The starting design was a helical minibinder of 76 residues, modelled against a LuxR-like autoinducer-binding domain-containing transcription factor from Legionella.

Target sequence: MIHDVPKRIFLPFDEKQELLFNKQLRPLNALGCDYFYYLVSDQTSKSKSYRFCTHEDWMTFYYEEKLIENDPLKRIVEKSNISVLPWNQASFMNKHEKQTMSGRSAFGLYNGVSIVSKFNNKNYIFVLATEHRDHDLARYLLLEKNYELKKLMHGCITSLEGWRA

Starting binder sequence: SLEELADKLKDLIKDAVENGFDDKARDDIADTARQILDASTDRDSLIDAKRILWDLAKKYGTPDEWYLVSEVLFDS

Predicted complex (target, then binder):
Amino acid sequence: MIHDVPKRIFLPFDEKQELLFNKQLRPLNALGCDYFYYLVSDQTSKSKSYRFCTHEDWMTFYYEEKLIENDPLKRIVEKSNISVLPWNQASFMNKHEKQTMSGRSAFGLYNGVSIVSKFNNKNYIFVLATEHRDHDLARYLLLEKNYELKKLMHGCITSLEGWRA
Amino acid sequence: SLEELADKLKDLIKDAVENGFDDKARDDIADTARQILDASTDRDSLIDAKRILWDLAKKYGTPDEWYLVSEVLFDS
């Protein structure tokens, strides 16, 4: 649990790959992102999944409190063919899912967007969020910065896996 | 015109909400949204076209239509 929530990628990637990945994150601040989470979920083997998160305290709390079991953002992107989920479009099934989003807010993650690419039996999940309550980050990224966002996403994937379209 | 395309998109979204979000409705909404984006000739007009898509989906759509429009925006 705590071992699954580092600020670094702790998978079999070498130090050079991690440096290349970290370089891809340089534009985050200019994109208005205060939070970045990247999960590659291998649908055939969970032991091959890996993740990166810029907010260690939130991820520690998230896994220790088992919020993953009631996370509306995870449910929507994994159970449907939705590829882009602005957080303000998420619908909740019950009060436990609302509690997970309240937990995000308690850690300053007020507005965001979740984006998933699905191929080769993997989900490449990107979560970007802002600590600014009044900033609709999803709207900003989709309307003004979609090229820069796609470039960042491509760089994250290719720096670690070398996958091409 | 852009106004005609925006009115068409609004009607398609409202029809999908009332009558069902099937494959035809999905295709018609996506195609019309792309036509609105294609009407732009520079960065500022493209951002304005994207605002139309976002605002129409937010005002008239359910999550289904809004997810589709968000995907069109992302792909543009």

The binder met the target with its third and fourth helices. From helix 3, K50 hydrogen bonded to the target's N146, and W54 lay against P86, A138, R139 and L143. From helix 4, W66, Y67, S70 and E71 lined the target segment from I82 to Q89, while F74 sat among a cluster of mostly hydrophobic target side chains. All structures and effects described here were predicted by computation, and none was verified by measurement.

The first mutant carried K50L, and its predicted binding was far lower than the starting design's. The lysine had rested against the target's L143 while hydrogen bonding to N146. With leucine, the binder could not be placed reliably on the target. Leucine offers a nonpolar surface but no polar tip, which suggested that the tip mattered here.

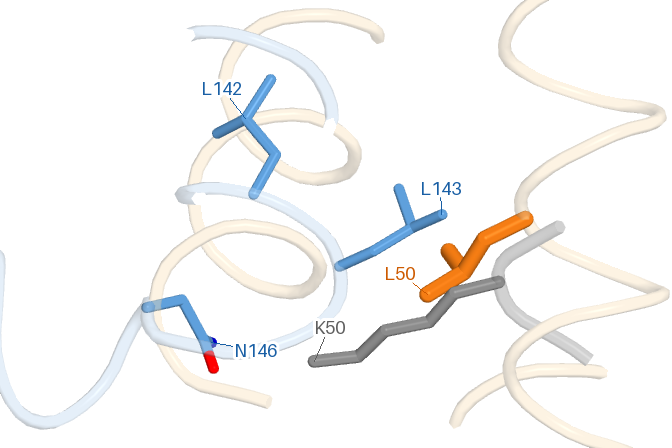
K50L is laid onto the earlier design's pose, with the old side chain gray, the new one orange, and target residues L142, L143 and N146 blue. Each close-up shows one of several predicted models, with close polar atoms joined by dashes; a bond that most other predictions lack is treated as absent in the text.

As a result of L53I, in helix 3, predicted affinity increased greatly, and this mutant became the running best. Neither leucine nor isoleucine kept up any contact with the target. Nearby, however, the binder's K50 gained a hydrogen bond to the backbone of the target's L142, and W54 came to rest against that same residue. The β-branched isoleucine may have adjusted how helix 3 sat, and so acted through its neighbours.

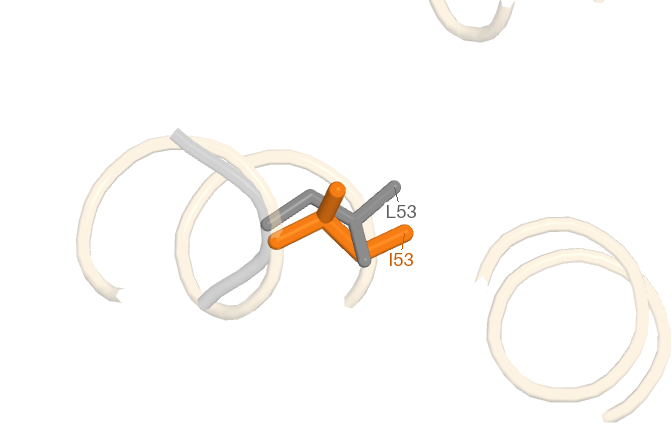
L53I is shown with no target residue close enough to be drawn.

The K50R mutant was expected to bind more strongly than the running best, and the change was carried forward. Lysine had hydrogen bonded to the target backbone at L142, whereas arginine did so at L143 and lay against both L143 and N146. The binder's D55 also gained a salt bridge with the target's R139. Arginine's longer reach and broad hydrogen-bonding group probably suited this patch of exposed backbone.

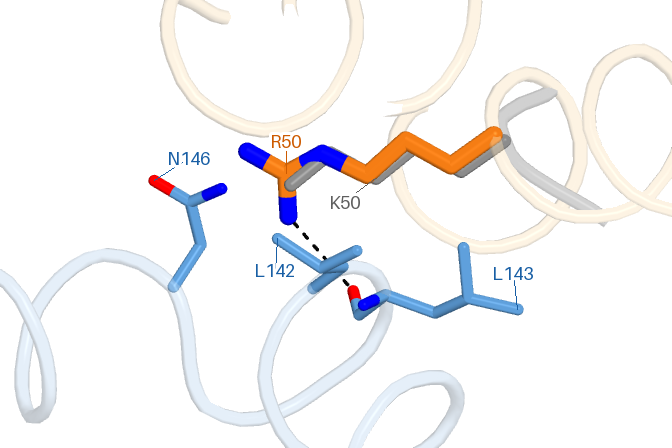
K50R is shown beside target residues L142, L143 and N146.

For A39L, modelled binding was steady, and alanine was retained. The position lay in helix 2, where neither side chain consistently reached the target, so the added bulk apparently had nothing to offer the interface.

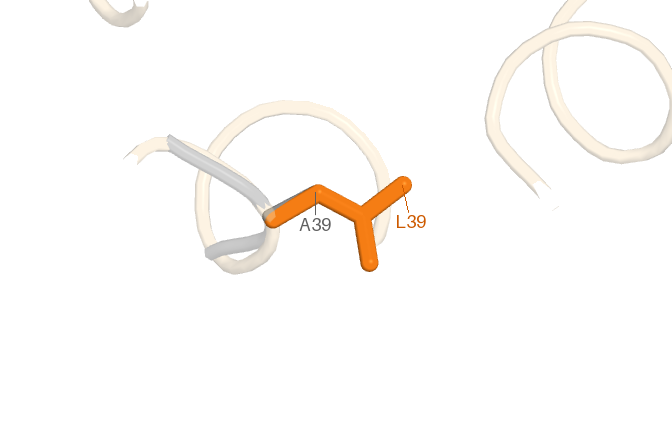
A39L appears without target residues, none being near enough to draw.

With S70K, in helix 4, predicted affinity decreased sharply. The small serine had fitted against the target's V84 and P86, but the lysine mutant yielded no dependable model of the complex. A long, charged side chain probably could not be accommodated so close to these nonpolar residues.

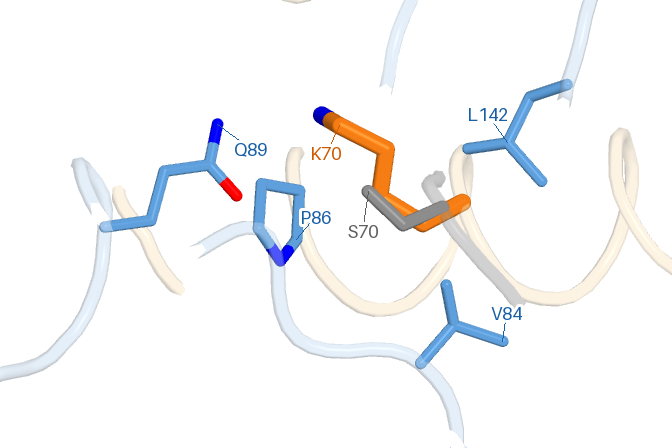
S70K is shown with target residues V84, P86, Q89 and L142.

The L73F mutant, also in helix 4, was expected to bind much more weakly than the running best. Phenylalanine preserved leucine's backbone hydrogen bond to the target's N146 and added contact with L143. Elsewhere, the binder's R43 gained a salt bridge to E148, and its S76 a backbone hydrogen bond to K150. Against these gains, the binder's W54 lost contact with A138, and F74 lost its backbone hydrogen bond to N146. The ring may have pushed its neighbours out of a better fit.

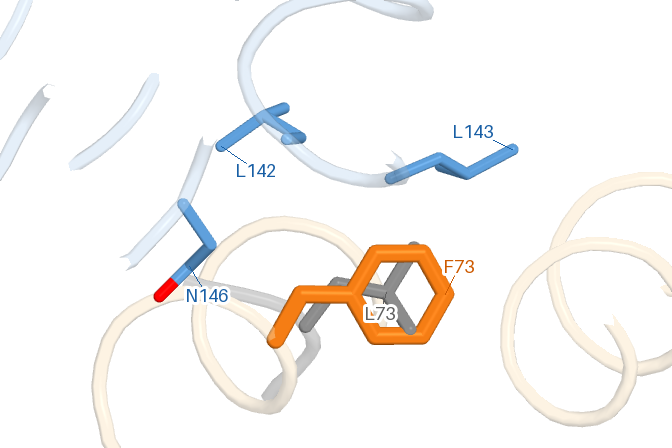
L73F is shown near target residues L142, L143 and N146.

For R51K, in helix 3, computed binding was essentially unchanged, and arginine stayed. It had only grazed the target's R139 and L143. Lysine settled against L143, while the salt bridge between the binder's D55 and R139 disappeared. These effects may have been minor, or may have cancelled.

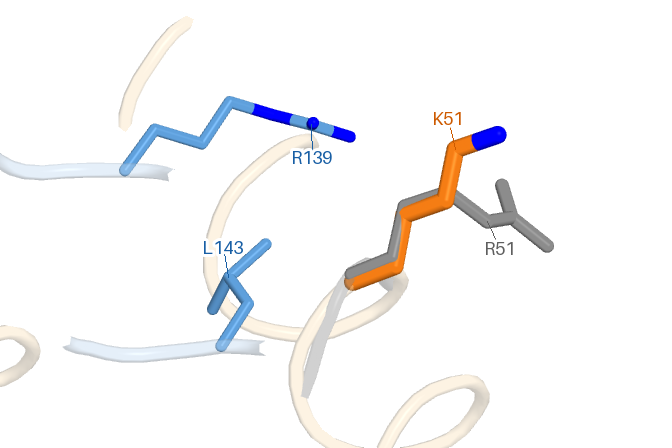
R51K is shown with target residues R139 and L143.

As a result of F74T, predicted affinity fell steeply. Phenylalanine had nestled among the target's V84, I115, L142, L149, K150 and M153, with its backbone hydrogen bonded to N146 and K150. The threonine mutant had no well-defined position on the target. A small, polar side chain presumably left this largely hydrophobic pocket unfilled.

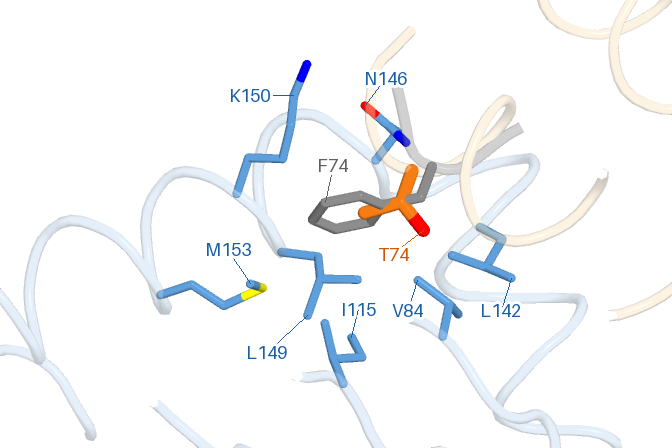
F74T is shown among target residues V84, I115, L142, N146, L149, K150 and M153.

Binding of the W54I mutant was expected to be far weaker than the running best's. Tryptophan had spread across the target's P86, A138, R139, L142 and L143, whereas isoleucine merely brushed the last three. A new contact between the binder's I47 and L143 did not make up the difference. This surface seemed to need the breadth of the indole ring.

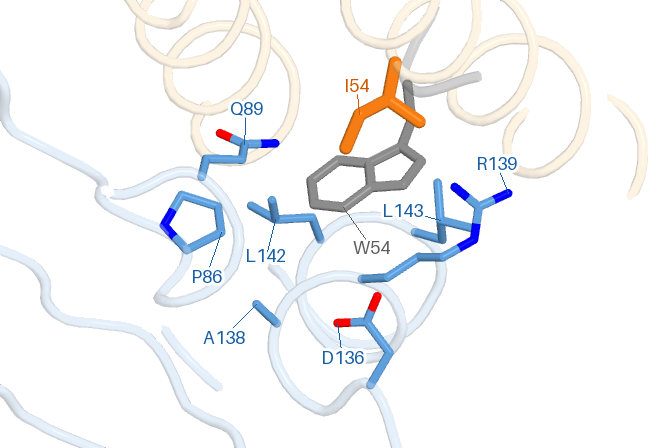
W54I is shown with target residues including P86, A138, R139, L142 and L143.

For F74Y, predicted binding was lower. Tyrosine touched the same target residues as phenylalanine and kept the same backbone hydrogen bonds, so the contacts did not explain the loss. One possibility was the cost of removing its hydroxyl group from water and placing it in a nonpolar pocket.

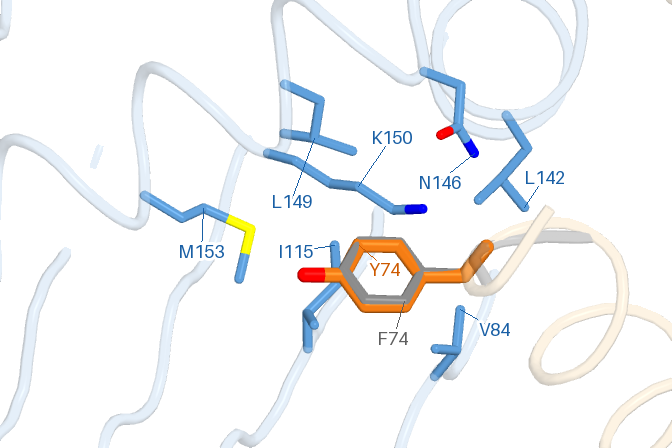
F74Y is shown among target residues V84, I115, L142, N146, L149, K150 and M153.

With F74V, computed affinity decreased greatly. Of the target side chains that had surrounded phenylalanine, valine reached only V84 and L142. The backbone hydrogen bond to N146 survived, but the one to K150 was lost, as was the binder's D55 salt bridge. Taken together, the changes at position 74 implied that the pocket favored a side chain both large and nonpolar.

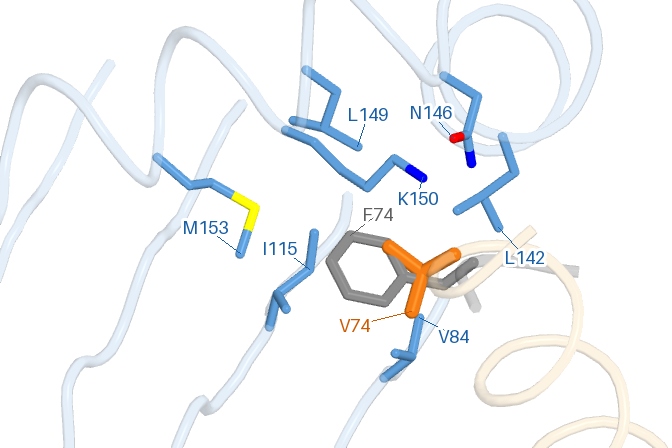
F74V is shown among target residues V84, I115, L142, N146, L149, K150 and M153.

The L73M mutant was expected to bind more weakly than the running best. Methionine kept the backbone hydrogen bond to the target's N146 and added contacts with L142 and L143, but the binder's W54 again parted from A138. As with phenylalanine here, a side chain that reached further into the interface may have disturbed the existing fit.

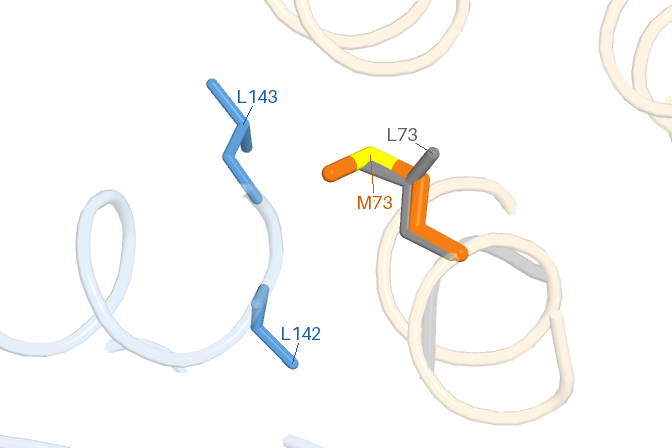
L73M is shown beside target residues L142 and L143.

For Y67W, modelled binding was steady, and tyrosine was kept. Both rings lay against the target's I76, I82, L85 and Q89, and both residues hydrogen bonded to the backbone of Q89. The site appeared to accept either aromatic. The binder's W54 lost contact with A138 here too, so that loss alone was unlikely to explain the results at position 73.

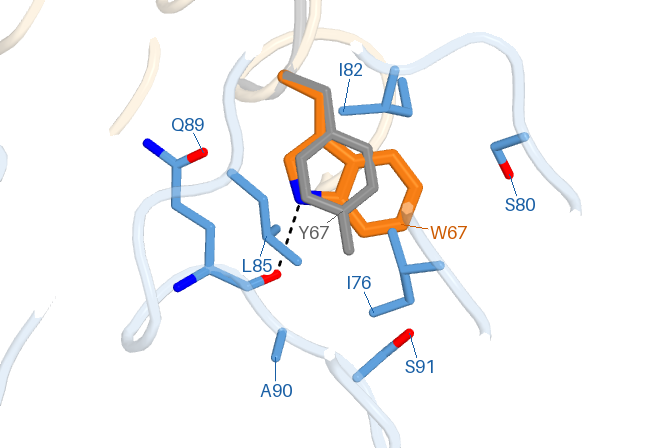
Y67W is shown with target residues including I76, I82, L85 and Q89.

As a result of I47Y, in helix 3, predicted affinity decreased. Isoleucine had touched the target's E144, and tyrosine reached L143 as well. However, the binder's R43 lost its hydrogen bond to the backbone of E144, and D55 lost its salt bridge with R139. These losses may have outweighed both the added packing and the separation of R43 from the target's like-charged K145.

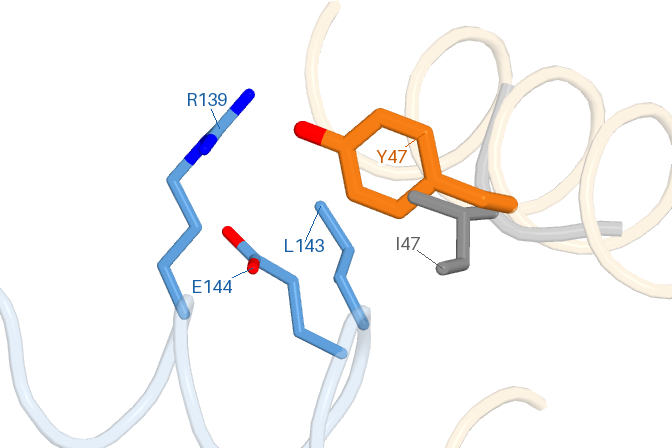
I47Y is shown near target residues R139, L143 and E144.

The W66M mutant was expected to bind more strongly than the running best, and took its place. Methionine lay against the target's Q89, as tryptophan had, while the binder's F74 lost its backbone hydrogen bond to N146. The contacts gave no clear reason for the gain, although a slimmer, flexible side chain may have fitted this target loop more easily.

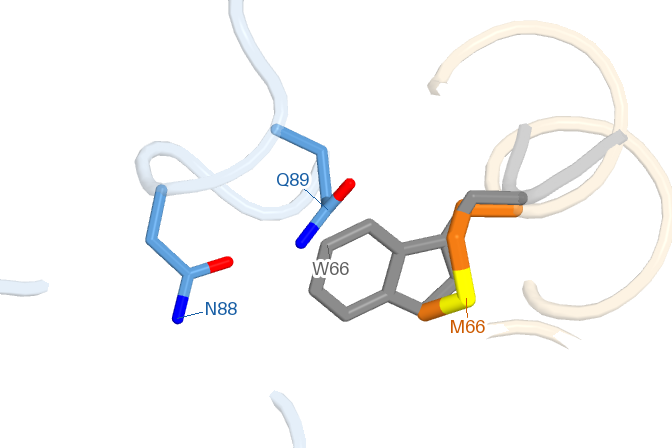
W66M is shown beside target residues N88 and Q89.

For R51E, predicted binding stayed level, and the change was not adopted. Glutamate kept the contact with the target's L143 and replaced a like-charge pairing with R139 by a salt bridge. The binder's F74 also regained its backbone hydrogen bond to N146. Since arginine, lysine and glutamate all fared alike, charge here seemed to matter little, perhaps because water screened it.

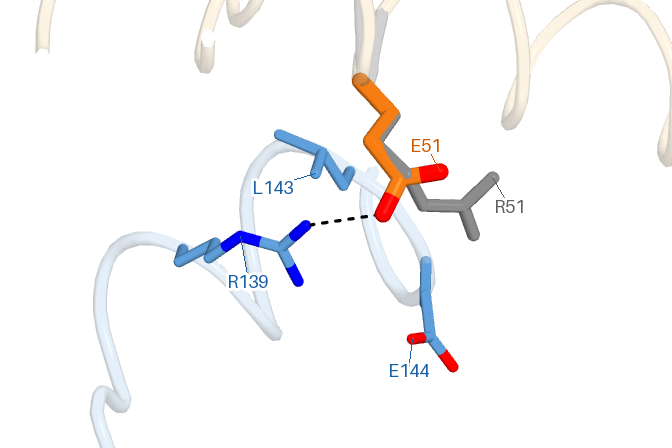
R51E is shown with target residues R139, L143 and E144.

With R50F, computed affinity dropped sharply. Arginine had lain against the target's L143 and N146 and hydrogen bonded to the backbone of L143. With phenylalanine, no convincing bound arrangement emerged. Like leucine, phenylalanine lacks a side-chain hydrogen-bond donor, which supported the inference that nonpolar contact alone was insufficient here.

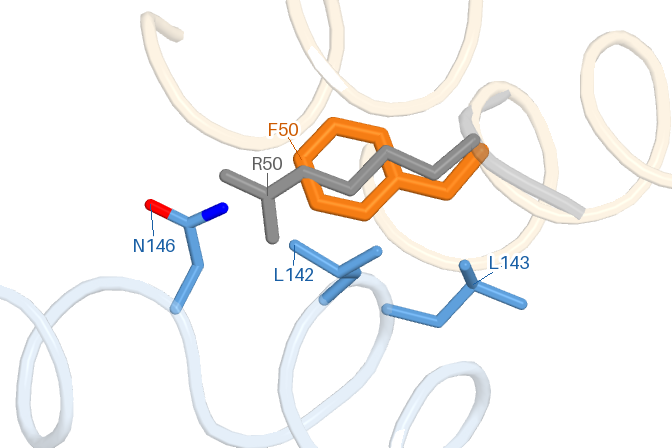
R50F is shown beside target residues L142, L143 and N146.

The best design overall combined L53I, K50R and W66M. It had a confidently modelled interface and was predicted to bind far better than the starting design.

Final binder sequence: SLEELADKLKDLIKDAVENGFDDKARDDIADTARQILDASTDRDSLIDARRIIWDLAKKYGTPDEMYLVSEVLFDS

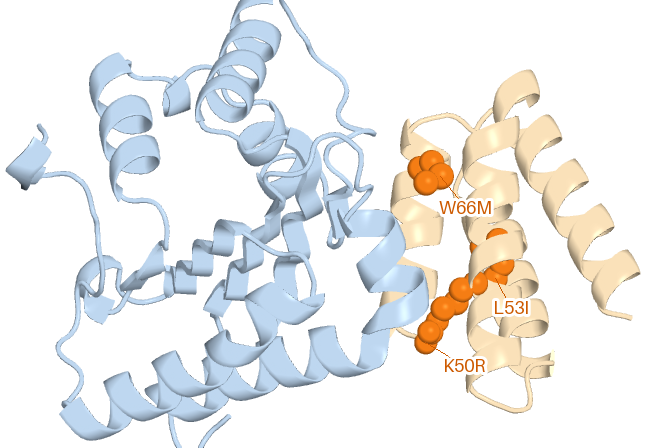
The whole final complex is shown with the target pale blue, the binder pale orange, and side chains that differ from the start as orange spheres.

The predictions favored a binder anchored by two aromatic residues: F74 in the target pocket lined by V84, I115, L142, L149 and M153, and W54 across the surface around P86, R139 and L143. They also favored a long hydrogen-bond donor at binder position 50, with arginine ahead of lysine, and the small serine at position 70. In support, isoleucine was preferred to leucine at 53 and methionine to tryptophan at 66. Position 67 accepted tyrosine or tryptophan, 51 accepted either charge, and 39 accepted alanine or leucine.

The predictions weighed against nonpolar side chains at binder position 50, smaller or hydroxyl-bearing ones at 74, a smaller one at 54, and a long, charged one at 70. They also favored keeping I47 and L73, where the replacements tried touched more of the target yet lowered predicted binding.